# Fitting a minibinder to a strand edge and the helix beside it

The surface this minibinder covers is the edge of a β-sheet and a neighbouring helix, with hydrophobic side chains between them and charged ones around the rim. It belongs to a saccharopine dehydrogenase NADP-binding domain-containing protein from Vagococcus fluvialis.

Target sequence: MKNKLLIIGGHGAVGSIILKDLIRKGIPESKIVIAGRNKEKMAAFIKKEKLAIDYLTLDIHQPVDKEVLKDIRMILMCIDQVGTEFVSELINLKIDYVDIYS

The 82-residue binder meets it mainly through its first strand and first helix.

Starting design: MKGRKIKLALSGGKAYPIYFLPNDDPKDDSEWLADYVFLVLEVLIEFLIRRLNGDDSEEEEKELQKLLEAAKKRYEERKKKR

Computed backbone of the complex, before any changes:
């Protein structure tokens, strides 16, 4: 079942604010996943913040791996991105996409 | 925080233009910009919570868009008053 929010850049300045507020307002940590290119930074962020969330190593400029996104209901983009191929693949997967940059 | 003029949300094949910040003007440090950013963030968080709790109604989508447009309109109107 698709029931998770993926926050691309969730360990960054903006993403972390949104992430923490969601948890504070009652969203289970099991429903939140962060993604980025640097697994060491994400793992350190999760440990520092004492979170029980998962992370994914993901490069939005590469083709979308459907298996990696199988449980994702919605993606929040918190990094500045160019190109539209990533969004096109999400349409095919019926994944909601929210971008706080454009 | 940094933003642009358009962002997209997709639900059931629909795209939702959700602005986080208006156009990127590095000289705009007005309190109206800060108020707009705060309001947009609160609307976005509420939207995410509702969707994660399974509240996907078309009425909620329309309400979200109205709130975001109203916030943008207020910011632009106040920016024009000199």
């Amino acid at each position: 079942m698709k029931n998770k929010l993926l926050i691309i850049g969730g360990h960054g300045a903006v993403g972390s604010i949104i992430l923490k507020d969601l948890i504070r307002k009652g969203i289970p940590e099991s429903k939140i996943v962060i993604a980025g290119r640097n697994k060491e930074k994400m793992a350190a962020f999760i440990k520092k913040e004492k979170l029980a969330i998962d992370y994914l190593t993901l490069d939005i400029h590469q083709p979308v791996d459907k298996e990696v996104l199988k449980d994702i209901r919605m993606i929040l983009m918190c990094i500045d991105q160019v190109g539209t191929e990533f969004v096109s693949e999400l349409i095919n997967l019926k994944i909601d996409y929210v971008d706080i940059y454009s | 925080m940094k933003g642009r003029k358009i962002k997209l949300a997709l639900s059931g094949g629909k795209a939702y233009p959700i602005y986080f910040l208006p156009n990127d003007d590095p000289k705009d440090d007005s309190e109206w910009l800060a108020d707009y950013v705060f309001l947009v963030l609160e609307v976005l968080i509420e939207f995410l919570i509702r969707r994660l709790n399974g509240d996907d109604s078309e009425e909620e989508e329309k309400e979200l868009q109205k709130l975001l447009e109203a916030a943008k309109k207020r910011y632009e109107e106040r920016k024009k008053k000199r």

All structures and binding changes here come from computer predictions, not measurements. Each mutant is compared with the template, the best design so far. Mutated positions always belong to the binder.

## Mutant 1

What is the verdict on A to P at position 9, I to F at 18 and F to M at 47?

Prediction: Detrimental.

The model finds no reliable complex. In the template, A9 makes a backbone hydrogen bond with target Y97, F47 rests against target M74, and loop position 18 has no lasting contact. Proline lacks a backbone NH and may disrupt strand pairing, though its effect is not isolated.

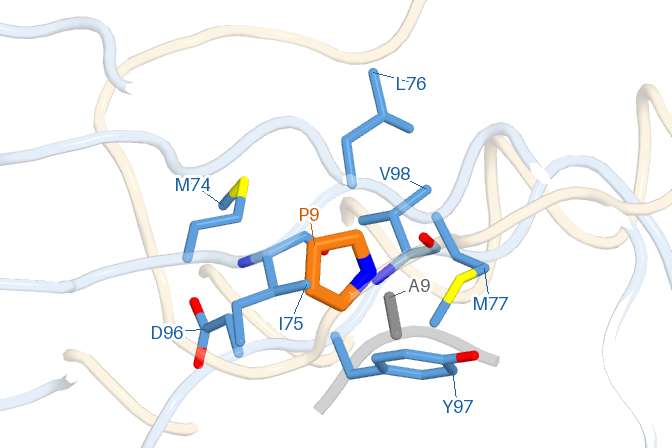
A to P at position 9, overlaid on the template pose near target Y97, with the old side chain gray, the new orange and target residues blue. Throughout, dashed lines are the polar contacts of just the one model drawn; the description keeps to bonds found in a majority of the models.

## Mutant 2

What effect does S to I at position 11 have on binding?

Prediction: None.

This loop serine hydrogen-bonds to target D96, whereas isoleucine only leans against it. Binder A9 and L52 also lose backbone hydrogen bonds, so the contacts leave the level result unexplained.

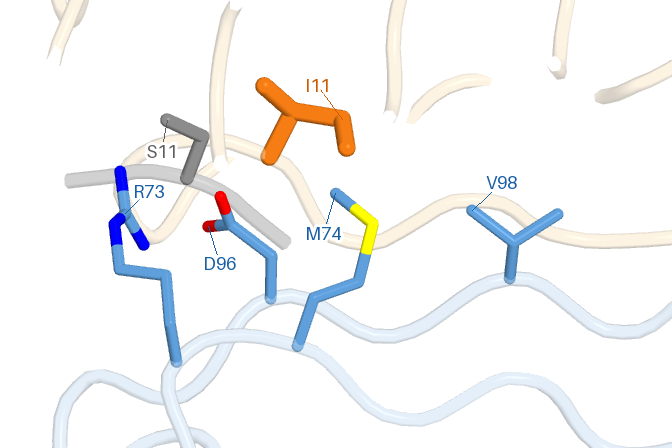
S to I at position 11, near target R73 and D96.

## Mutant 3

Would R to I at position 4, L to A at 8 and I to F at 49 improve the template?

Prediction: No, it's a lateral change.

On the strand, I4 only grazes target Y101, where arginine packed, and position 8 stays in light contact. On the helix, F49 keeps target K25 and I27 but loses L22. Binder K5 gains backbone pairing with target Y101, so gains and losses may cancel.

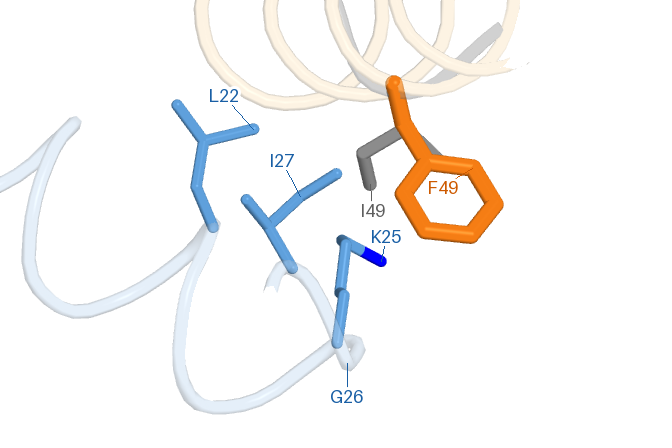
I to F at position 49, near target L22, K25 and I27.

## Mutant 4

Does K to N at position 7 undermine what the template does well?

Prediction: No, it keeps pace.

Lysine skims the target's edge strand, while N7 pairs with the backbone of target D99. That bond needs no particular side chain and brings no evident advantage.

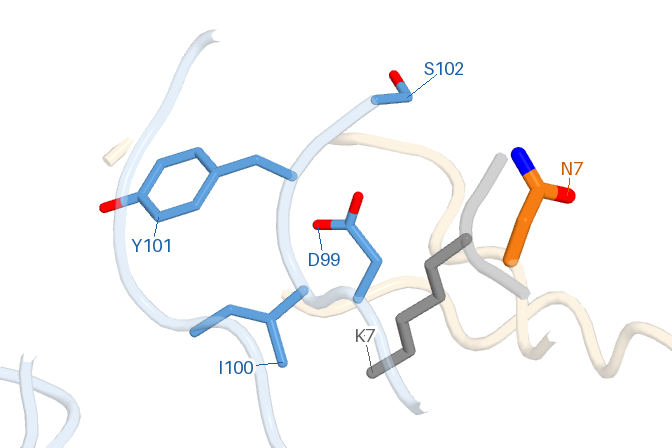
K to N at position 7, beside target D99 to S102.

## Mutant 5

Should we expect M to H at position 1, K to R at 2 and K to A at 7 to change binding?

Prediction: No, they leave it intact.

Position 1 loses a faint contact with target V14, and position 2 stays disengaged. Alanine, like asparagine, pairs with target D99, perhaps offsetting the lost salt bridge between binder R51 and target D96.

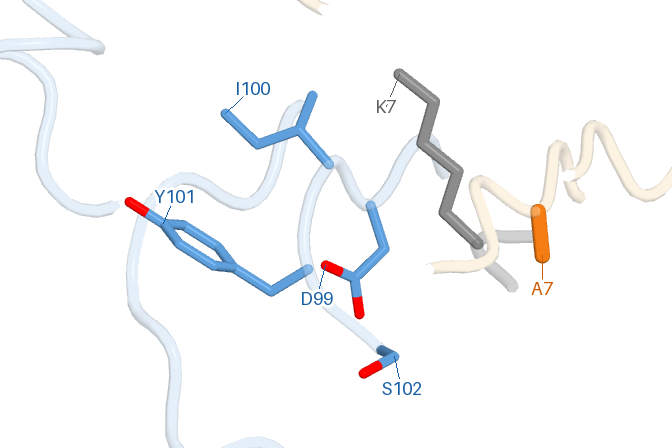
K to A at position 7, beside target D99 to S102.

## Mutant 6

What happens with I to N at position 6, L to I at 8 and L to Y at 44?

Prediction: Binding probably deteriorates.

The original residues touch the target lightly, and the mutant cannot be placed with confidence. A polar asparagine or bulky tyrosine may fit poorly where the binder's strand and helix meet the target.

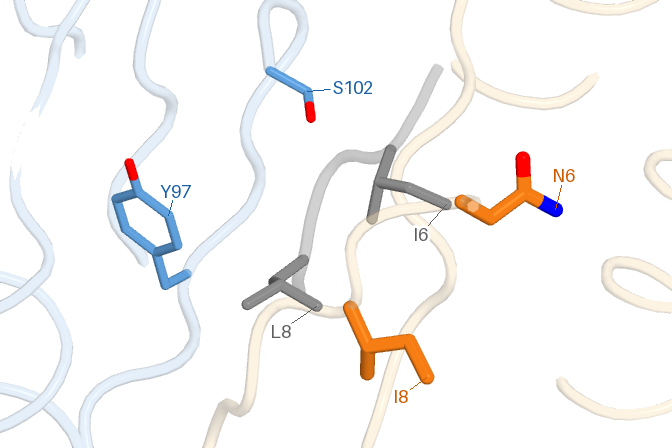
L to I at position 8 and I to N at 6, overlaid on the template pose near target Y97 and S102.

## Mutant 7

What is the verdict on K to N at position 7, L to A at 8 and A to L at 9?

Prediction: Neutral.

L9 keeps the backbone bond to target Y97 and adds packing against target I91 and Y97. Positions 7 and 8 remain marginal. Any benefit from the larger side chain could be masked by the accompanying mutations.

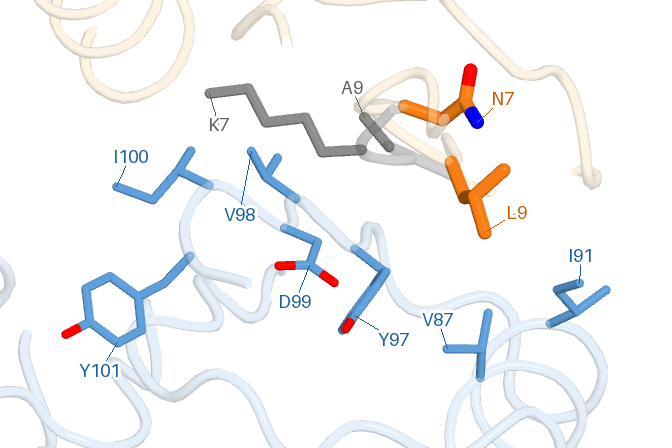
A to L at position 9 and K to N at 7, near target I91, Y97 and D99.

## Mutant 8

What effect do M to F at position 1, K to L at 5 and L to F at 8 have?

Prediction: None.

F8 sits against target Y97 and V98, which leucine only brushed. F1 loses touch with the target and position 5 stays peripheral, so much of the added hydrophobic surface appears unused.

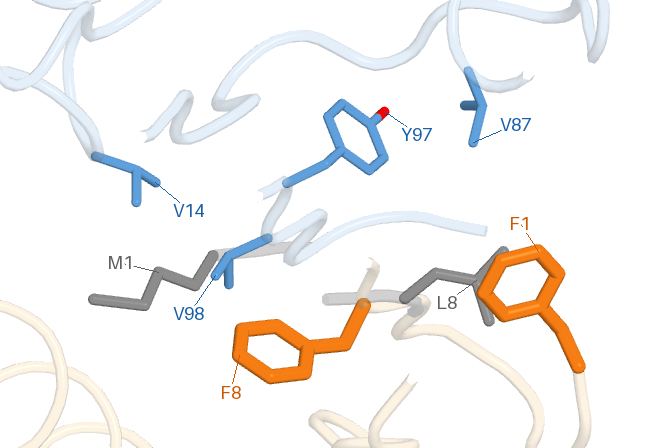
L to F at position 8 and M to F at 1, with target V14, Y97 and V98.

## Mutant 9

Would L to M at position 52 improve the template?

Prediction: No, it's a sideways step.

This helix position keeps target L5 and gains K4, but gives up I27 and a backbone hydrogen bond to K31. It looks like an even trade.

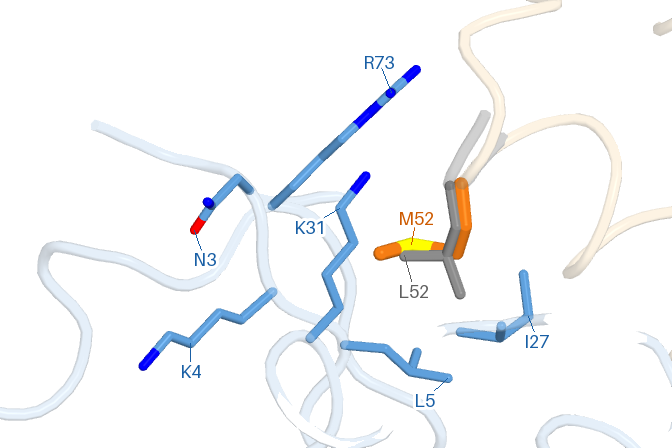
L to M at position 52, near target K4, L5, I27 and K31.

## Mutant 10

Do R to I at position 4, K to R at 5 and L to M at 52 undermine the template?

Prediction: No, they build on it. This becomes the template.

Position 4 shifts from target Y101 and S102 to hydrophobic I100, a natural partner for isoleucine. R5 pairs with and lies against target Y101, where lysine only grazed S102. M52 again meets target K4 and L5, and binder E46 gains a salt bridge to target K25. Since M52 alone is neutral, the strand mutations probably contribute.

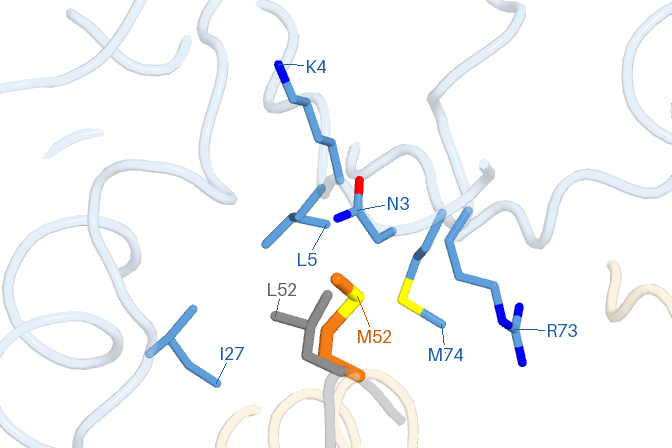
L to M at position 52, near target K4, L5 and M74.

## Mutant 11

Should we expect I to F at position 49 to leave binding intact, or change it?

Prediction: Change it, for the better. F49 joins the template.

The ring exchanges target L22 for G26 while keeping K25 and I27, and binder I6 and I45 gain packing. A flat ring may suit the exposed backbone around glycine. The same mutation appears in neutral mutant 3, so context seems to matter.

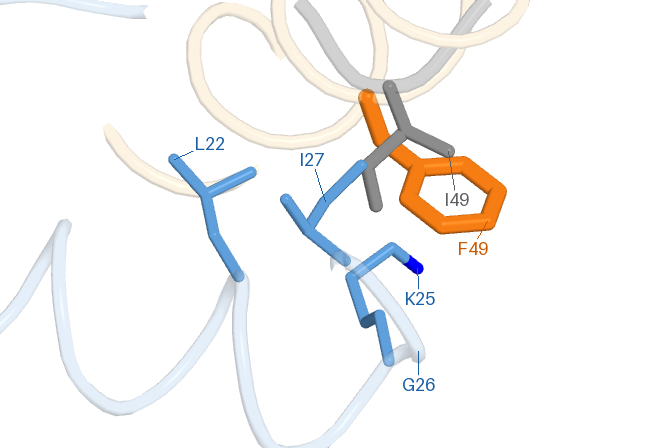
I to F at position 49, near target K25, G26 and I27.

## Mutant 12

What happens with I to R at position 6, L to M at 41 and F to I at 47?

Prediction: Binding probably deteriorates sharply.

No dependable bound arrangement emerges. Template I6 presses against target I100, while helix residues L41 and F47 make only glancing contacts. A charge beside that hydrophobic partner is a plausible culprit, but the helix mutations could also matter.

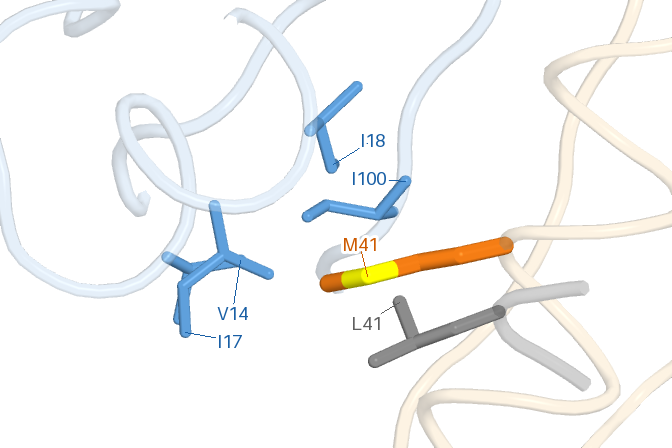
L to M at position 41, near target I17, I18 and I100.

## Mutant 13

What is the verdict on I to V at position 6, A to I at 9 and I to A at 45?

Prediction: Strongly beneficial. All three enter the template.

V6 retains target I100. I9 keeps its pairing with target Y97 and reaches I91. A45 touches only target D21, releasing I18, L22 and K25, while binder F38 and L41 gain target I17. A smaller residue may let the helix settle, and β-branched isoleucine suits a strand, but the credit cannot be divided.

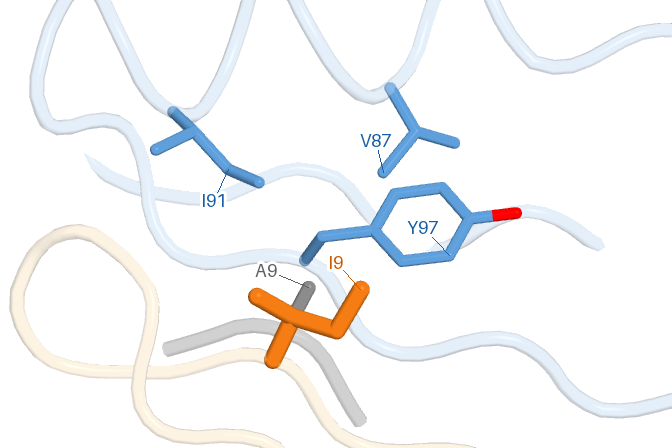
A to I at position 9, near target V87, I91 and Y97.

## Mutant 14

What does L to I at position 48 mean for binding?

Prediction: Decline.

This helix position keeps target M74 and L76 but trades V98 for L5 and L22. Binder V6 and L44 lose packing on the target's edge strand too. Branching nearer the backbone may nudge the binder away from that strand.

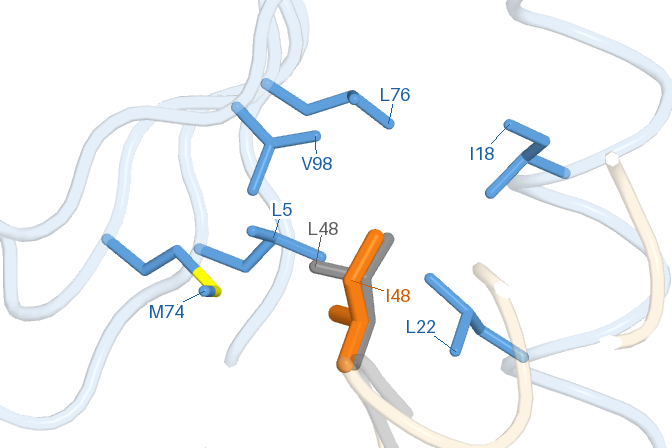
L to I at position 48, among target L22, M74, L76 and V98.

## Mutant 15

Would S to I at position 11 improve the current template?

Prediction: No, a large setback.

Packing replaces the backbone hydrogen bond to target D96. Binder L10 now pairs with target Y97, while I4 and V6 lose target I100, suggesting a displaced strand. The starting design tolerates this mutation, perhaps because it has less strand packing to lose.

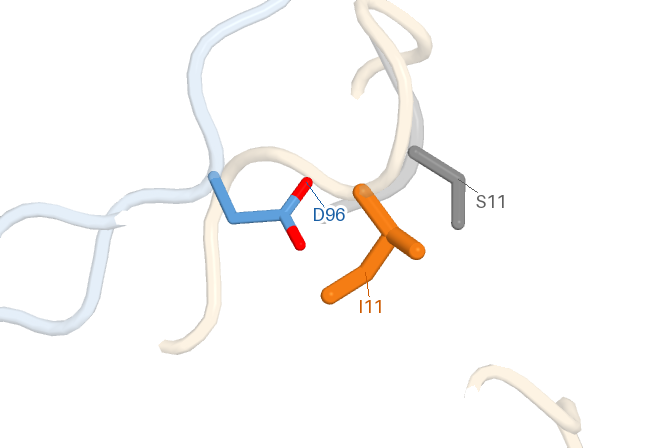
S to I at position 11, beside target D96.

## Mutant 16

Do S to I at position 11, E to A at 42 and F to H at 47 undermine the template?

Prediction: Yes, severely.

The binder's placement becomes uncertain. Alanine cannot keep E42's salt bridge to target K25, though it removes a like charge near target D21. Histidine adds polarity near target M74. Because I11 alone is so costly on this template, the other mutations cannot be judged.

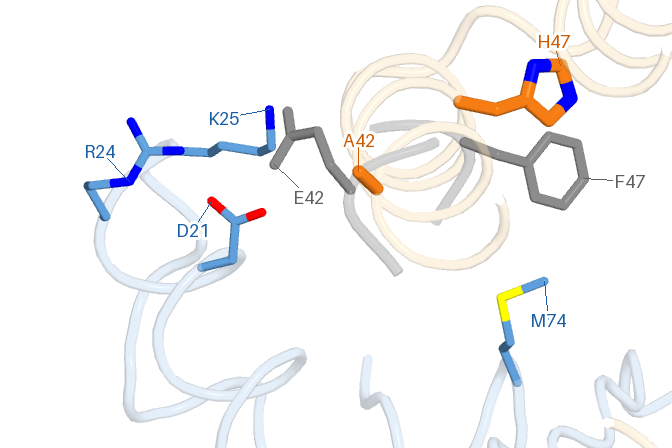
E to A at position 42 and F to H at 47, overlaid on the template pose near target D21, K25 and M74.

## Mutant 17

Should we expect L to A at position 8, L to I at 48 and R to F at 78 to change binding?

Prediction: Yes, much for the worse.

Position 8 trades packing on target V98 for backbone pairing with D99. Binder L10 replaces I9 as the backbone partner of target Y97, suggesting the strand slips by one residue. I48 repeats its shift from mutant 14, and position 78, on the second helix, stays off the interface.

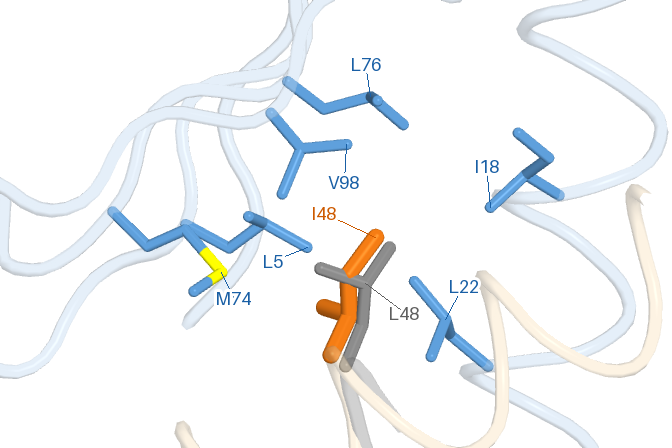
L to I at position 48, among target L5, M74, L76 and V98.

## Mutant 18

What happens with R to Q at position 5?

Prediction: Binding probably deteriorates sharply.

Glutamine keeps arginine's pairing and packing with target Y101, so local contacts do not explain the drop. Binder M1, V6 and K7 lose packing along the target's edge, hinting that arginine's length or charge helps seat the strand.

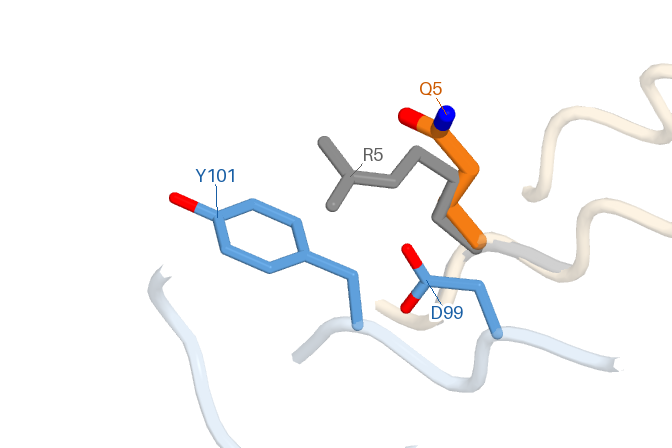
R to Q at position 5, near target D99 and Y101.

## What this target wants

The best design is mutant 13, with a confidently modelled interface and far better predicted binding than the start. It carries the new residues I4, R5, V6, I9, A45, F49 and M52.

Final design: MKGIRVKLILSGGKAYPIYFLPNDDPKDDSEWLADYVFLVLEVLAEFLFRRMNGDDSEEEEKELQKLLEAAKKRYEERKKKR

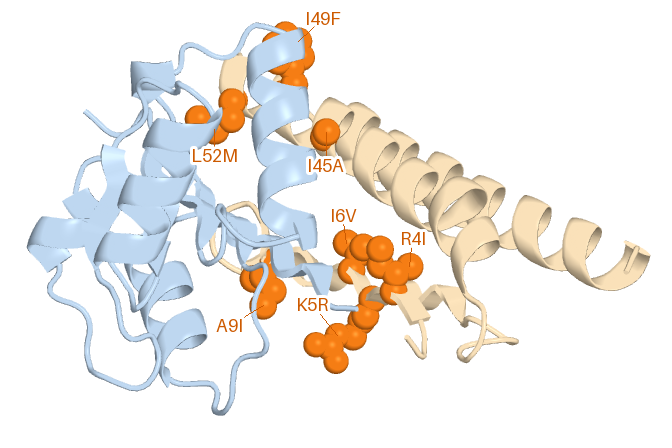
The final complex, with the target pale blue, the binder pale orange and side chains that differ from the start as orange spheres.

The predictions favor a binder strand that extends the target's sheet, with positions 5, 7 and 9 pairing with target Y101, D99 and Y97. Hydrophobic side chains at 4, 6, 8 and 9 cover target I100, V98 and I91, supported by arginine at 5 and serine at 11.

On the helix, they favor leucines at 41, 44 and 48 over the hydrophobic patch and an aromatic ring at 49, with a small residue at 45 and methionine at 52 supported only in combination. At the rim, binder E42 and E46 complement target K25, R51 meets target D96, and D56 meets target R73.

They argue against glutamine at 5, isoleucine at 11 or 48, and changes that shift the strand pairing. More tentatively, since these come with other mutations, avoid proline at 9 and polar or charged residues at 6.